# Minibinder substitutions against bacterial dihydroneopterin aldolase

Target, dihydroneopterin aldolase: MTPTISIVDLQLLCHIGVPATERAQPQKLLCTAIVPVPNLKKAAQTDNLTHTLNYFNLSQLLRRTAQAKERKLIETLAADLAHAALQQFPIPWIEIEIKKFILPKTRHVSLQARFLRPKSKSHRR

Starting binder: MSFVQELQAHLESGTEEGFEQAMEAVKEYYERRMKEAPPEEKEKLKQSMEQVVEWVVDTFKEFQAHKEAEEEEEKQ

All structures and binding effects described here are computed, not measured.

Trial 1. The binder receives Glu54Tyr + Thr59Trp + His66Phe. In the starting design, the first baseline, Glu54 forms a salt bridge with target Lys28, Thr59 grazes target Arg63, and His66 rests against target Phe56. The combination is predicted to impair binding severely. No reliable bound arrangement emerges, so the new contacts are unknown; a lost charge pair and crowding by tryptophan are plausible causes.

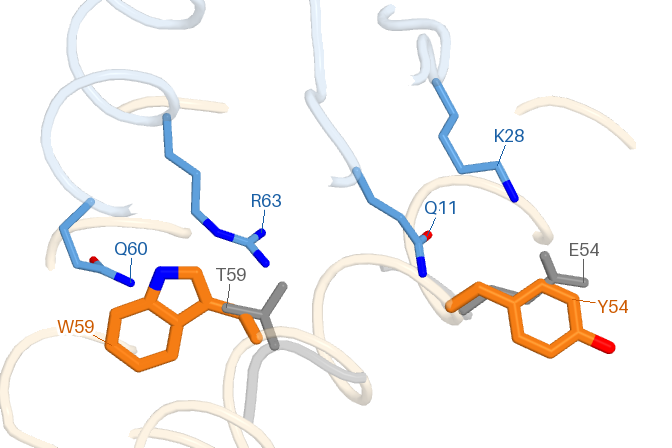
Thr59Trp and Glu54Tyr, with old side chains in gray, new ones in orange, and target Gln11, Lys28, Gln60 and Arg63 in blue. Each close-up shows one of several predicted models, with close polar atoms joined by dashes; only those that persist from model to model count as bonds in the text.

Trial 2. Gln5Thr + Tyr30Met + Trp55Val alters all three binder helices. Gln5 lies against target Gln67, Tyr30 skims target Gln25 and Pro26, and Trp55 covers target Gln11 and Leu13 while hydrogen-bonding to the Gln11 backbone. Predicted binding is essentially unchanged, and the baseline stays. Val55 keeps both packing partners and adds target Lys28, while Thr5 and Met30 make little or no contact. The indole hydrogen bond therefore seems dispensable.

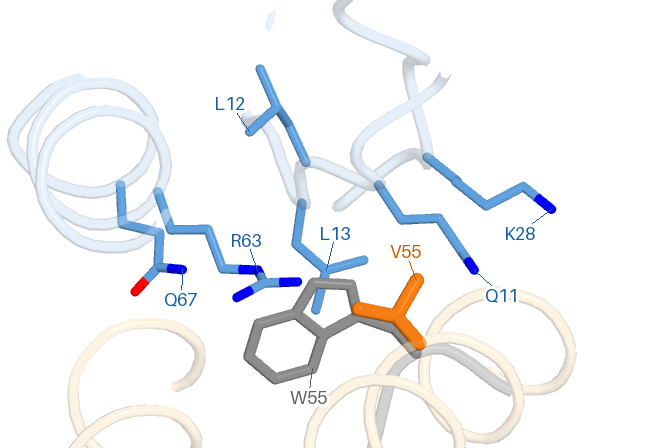
Trp55Val with target Gln11, Leu12, Leu13, Lys28, Arg63 and Gln67.

Trial 3. Leu7Val + Glu54Gln + Phe63Pro replaces, respectively, a faint contact with target Leu13, the bridge to target Lys28, and a ring lying against target Phe56 and Gln60. The calculation strongly disfavors this set. The binder cannot be placed with confidence. Proline may disrupt the third helix, and neutral glutamine cannot reproduce the charge pair.

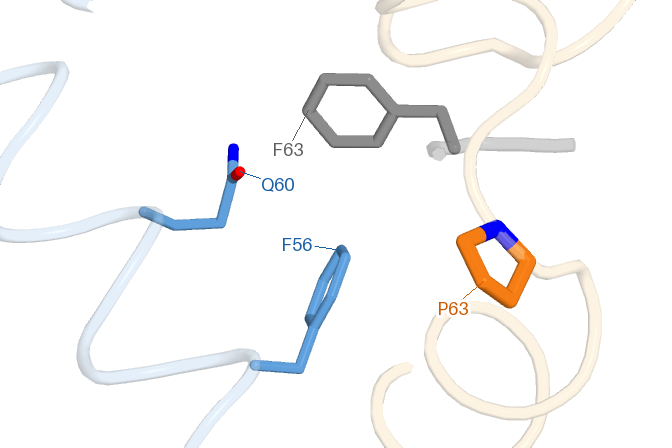
Phe63Pro, overlaid on the baseline pose, beside target Phe56 and Gln60.

Trial 4. The substitutions are Gln8Tyr + Leu45Ser + Phe63Asn. Gln8 hydrogen-bonds to target Gln67, Leu45 leans on target Gln25, and Phe63 meets target Phe56 and Gln60. The modelled interaction gets weaker. Tyr8 packs against target Arg63 and Gln67 without that bond, and Ser45 hydrogen-bonds to target Gln25. Asn63 leaves target Phe56, and binder Glu12 loses its salt bridge to target Arg64. These losses probably outweigh the new contacts.

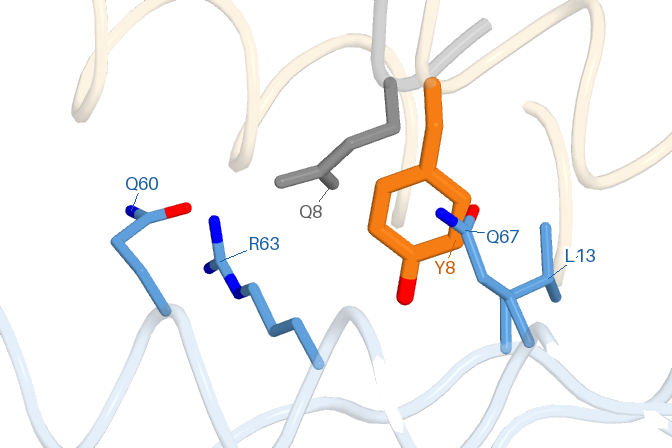
Gln8Tyr with target Leu13, Gln60, Arg63 and Gln67.

Trial 5. Leu7Phe + Gln8Glu + Phe63Trp enlarges the side chains near target Leu13 and Phe56 and puts a charge on the hydrogen-bond partner of target Gln67. It is predicted to destabilize the complex greatly. There is no dependable bound model to explain why, although two larger rings may be hard to accommodate.

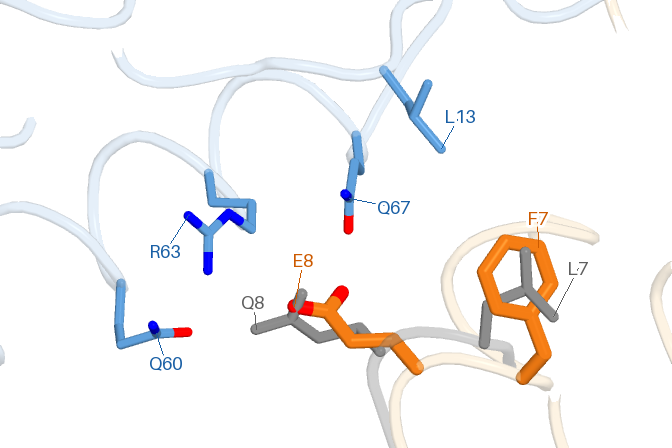
Gln8Glu and Leu7Phe near target Leu13, Gln60, Arg63 and Gln67.

Trial 6. Lys44Arg + Trp55Phe changes the third helix, where Lys44 has no lasting target contact and Trp55 lies over target Gln11 and Leu13. The pair is predicted to improve binding and enters the baseline. Arg44 reaches target Thr21 and Glu22. Phe55 gives up the backbone hydrogen bond, keeps its packing and adds target Arg63, while binder Gln8 gains a bond to target Gln60. Either arginine's reach or the smaller ring's fit could be responsible.

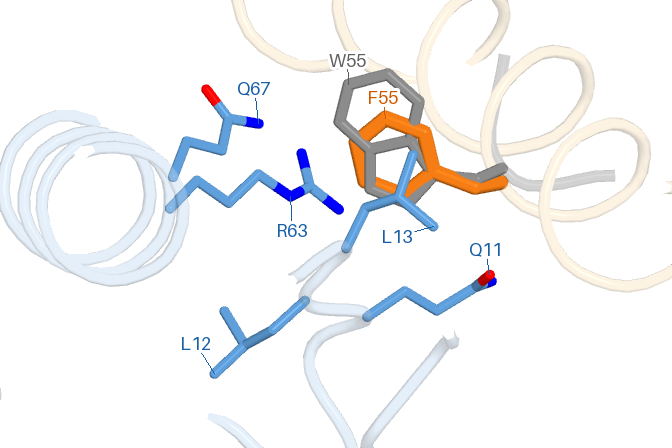
Trp55Phe among target Gln11, Leu12, Leu13, Arg63 and Gln67.

Trial 7. This variant carries Tyr29Arg + Arg44Lys + Phe63Met. Tyr29, in the second helix, hydrogen-bonds to target Gln25 and rests on target Pro26; Arg44 touches target Thr21 and Glu22, and Phe63 target Phe56 and Gln60. The modelled interaction becomes much weaker. Arg29 bonds to target Gln25 and the Ala24 backbone but abandons the proline, Lys44 disengages, and Met63 retains both partners. The losses at positions 29 and 44 are the likelier causes.

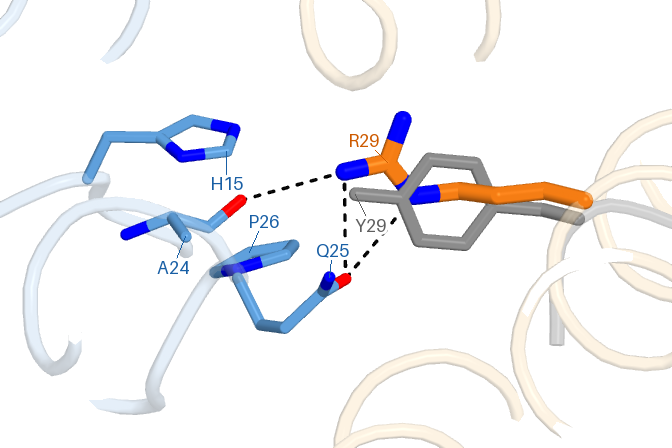
Tyr29Arg beside target His15, Ala24, Gln25 and Pro26.

Trial 8. Phe3Met + Ser48Val concerns two neighbors of target Pro26: Phe3 sits against it, and Ser48 hydrogen-bonds to its backbone. A large impairment of binding is predicted. Met3 only brushes the proline, while Val48 touches it but has no hydroxyl to offer. Binder Tyr29 also loses its hold on this loop, suggesting that nonpolar contact is a poor replacement for the serine's bond.

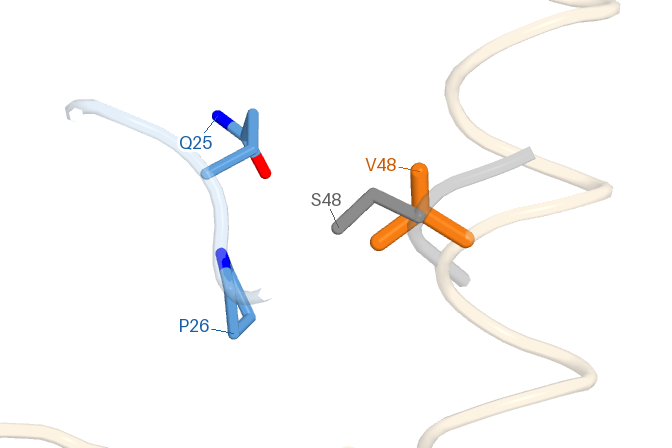
Ser48Val next to target Gln25 and Pro26.

Trial 9. In Ala37Val + Val52Thr + Val57Thr, only Val52 starts with steady contacts, to target Leu13 and Pro26. The calculation favors the trio, which is carried into the baseline. Thr52 keeps just the leucine, Val37 and Thr57 remain off the interface, and binder Thr59 now settles against target Arg63. These contacts do not clearly explain the gain.

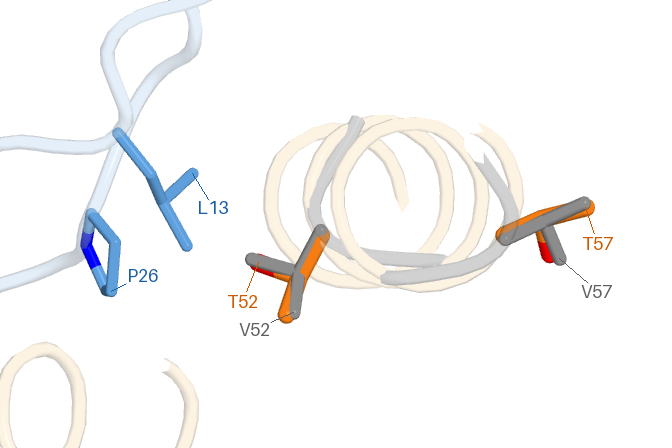
Val52Thr and Val57Thr with target Leu13 and Pro26.

Trial 10. Arg44Tyr + Phe63Met replaces an arginine now touching target Glu22 and the ring against target Phe56 and Gln60. The modelled interaction is about as strong as before, so neither substitution is kept. Tyr44 moves to target Gln25, and Met63 preserves both contacts. Binder Glu12 gains a bridge to target Arg64 as Gln8 loses its bond to target Gln60, changes that may offset each other.

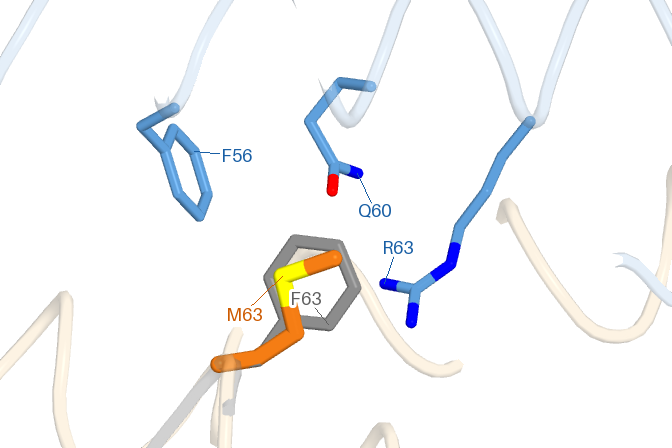
Phe63Met beside target Phe56, Gln60 and Arg63.

Trial 11. Ser13Thr + Phe63Ile + Glu73Ala changes the same ring against target Phe56 and Gln60, along with two residues lacking steady target contacts. The set is predicted to stabilize the complex and becomes part of the baseline. Ile63 touches only target Phe56, and Thr13 and Ala73 stay clear. Binder Glu12 bridges to target Arg64, and Phe55 adds target Leu12. A subtle reseating may explain the gain, but no single substitution can be credited.

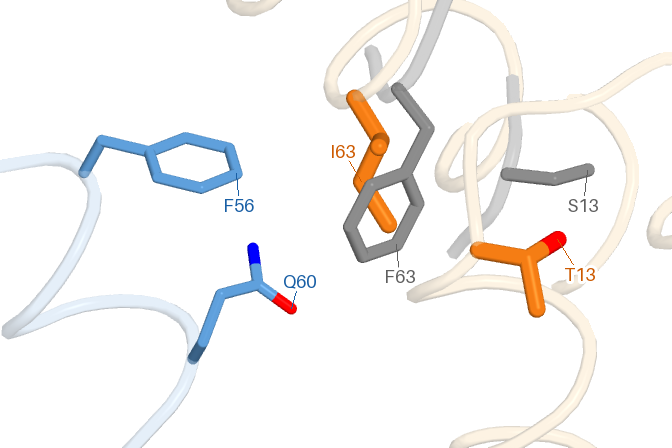
Phe63Ile and Ser13Thr with target Phe56 and Gln60.

Trial 12. The binder takes Val4Trp + Glu54Tyr + Ile63Val. Val4 nestles among target Leu13, His15, Pro26 and Gln67, Glu54 pairs with target Lys28, and Ile63 meets target Phe56. The variant is heavily disfavored by the calculation. It yields no trustworthy docking geometry. Tryptophan probably overfills the valine's niche, and the charge at position 54 is again removed.

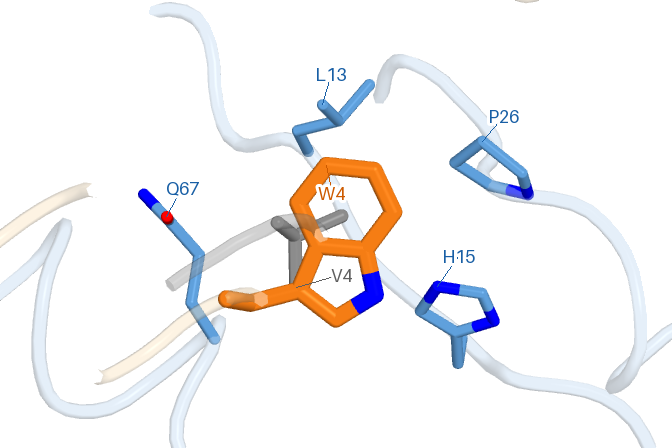
Val4Trp among target Leu13, His15, Pro26 and Gln67.

Trial 13. Glu12Ile + Tyr29Leu puts aliphatic side chains in place of the salt-bridge partner of target Arg64 and the ring on target Pro26. This is predicted to impair binding. Ile12 merely skims target Gln60, and Leu29 makes no persistent contact. Two useful interactions apparently go unreplaced.

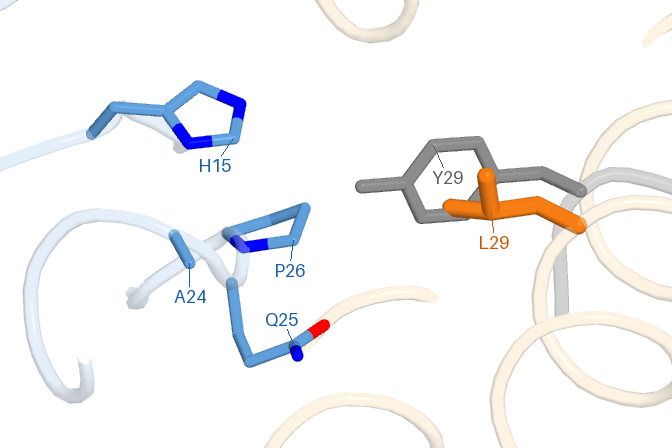
Tyr29Leu near target His15, Ala24, Gln25 and Pro26.

Trial 14. Thr52Leu + Glu62Gln + Ile63Phe affects packing against target Leu13, a salt bridge with target Arg63 and contact with target Phe56, respectively. The complex is predicted to be markedly destabilized. Leu52 adds target Pro26 and Phe63 adds target Gln60, but Gln62 holds the arginine by only a hydrogen bond. Binder Val4 and Ser48 both lose target Pro26. The bulkier leucine may displace them, compounding the lost charge pair.

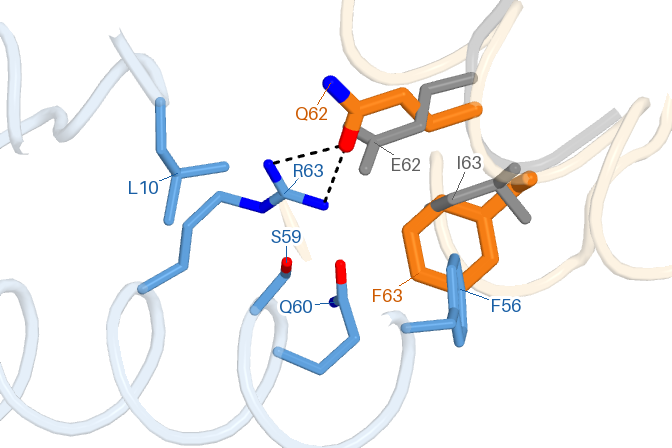
Glu62Gln and Ile63Phe with target Leu10, Phe56, Ser59, Gln60 and Arg63.

Trial 15. Leu7Phe + Arg44Lys changes two marginal contacts: Leu7 with target Leu13, and Arg44, in this baseline, with target Thr21 and Glu22. The modelled interaction weakens sharply. Phe7 presses on target Leu13 while binder Val4 loses it, and Lys44 just grazes target Gln25. Binder Gln8 also loses its bond to target Gln60, and Glu41 its contact with target Thr21. The ring may disturb the first helix's seating, though lysine could contribute.

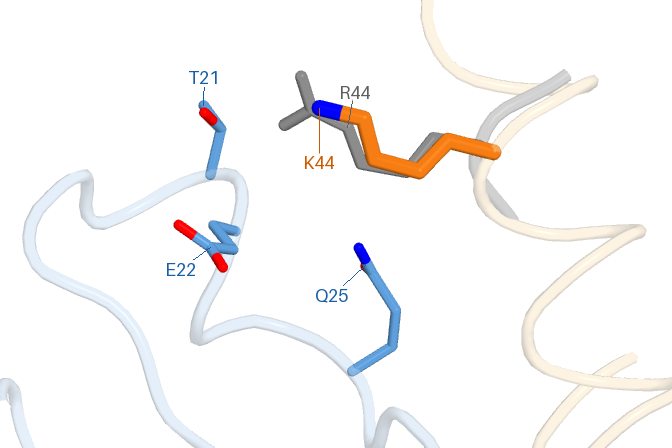
Arg44Lys with target Thr21, Glu22 and Gln25.

Trial 16. Ser48Ile + Glu54Thr + Ile63Ser replaces the partners of the target's Pro26 backbone, Lys28 and Phe56. The calculation disfavors it by a wide margin. Ile48 lies against target Gln25, Thr54 and Ser63 scarcely reach the target, and binder Gln51 loses its bond to the target Lys28 backbone. New contacts near the binder's C-terminus apparently cannot compensate.

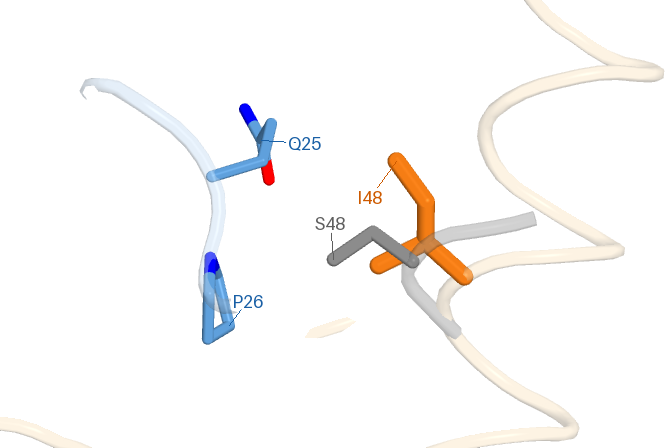
Ser48Ile beside target Gln25 and Pro26.

The best design is that of trial 11, carrying Ser13Thr + Ala37Val + Lys44Arg + Val52Thr + Trp55Phe + Val57Thr + Phe63Ile + Glu73Ala. Its interface is modelled with confidence, and its predicted binding is far better than the starting design's.

Final binder: MSFVQELQAHLETGTEEGFEQAMEAVKEYYERRMKEVPPEEKERLKQSMEQTVEFVTDTFKEIQAHKEAEEEAEKQ

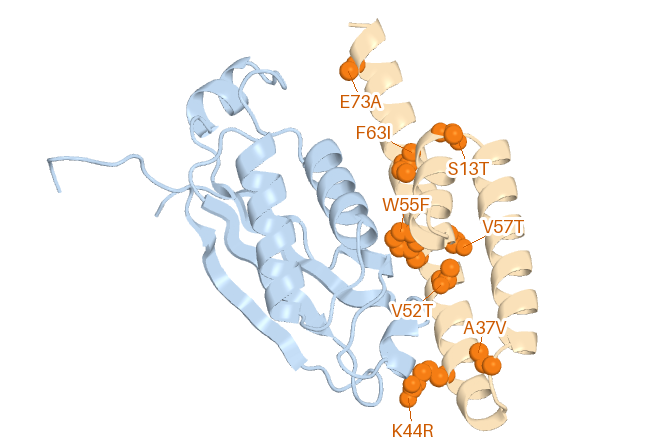
The final complex, with the target in pale blue, the binder in pale orange and side chains that differ from the start as orange spheres.

The predictions favor a binder that covers target Leu13 and Pro26 with compact side chains at positions 4 and 52 and aromatic rings at 3, 29 and 55, although valine appears tolerated at 55. Target Phe56 suits a nonpolar partner at position 63: isoleucine in the best design, with phenylalanine or methionine also workable. Around this packing, the favored design pairs Glu12, Glu54 and Glu62 with target Arg64, Lys28 and Arg63. It also keeps hydrogen bonds from Gln8 to target Gln60 and Gln67, and from Ser48 and Gln51 to the target backbone, and has arginine rather than lysine at 44.

Because substitutions come in groups, each positional preference is an inference. With that caution, the predictions argue against large rings at binder positions 4 and 7, leucine at 52, nonpolar residues at 48, proline or small polar residues at 63, and removing Tyr29 or the salt-bridging glutamates.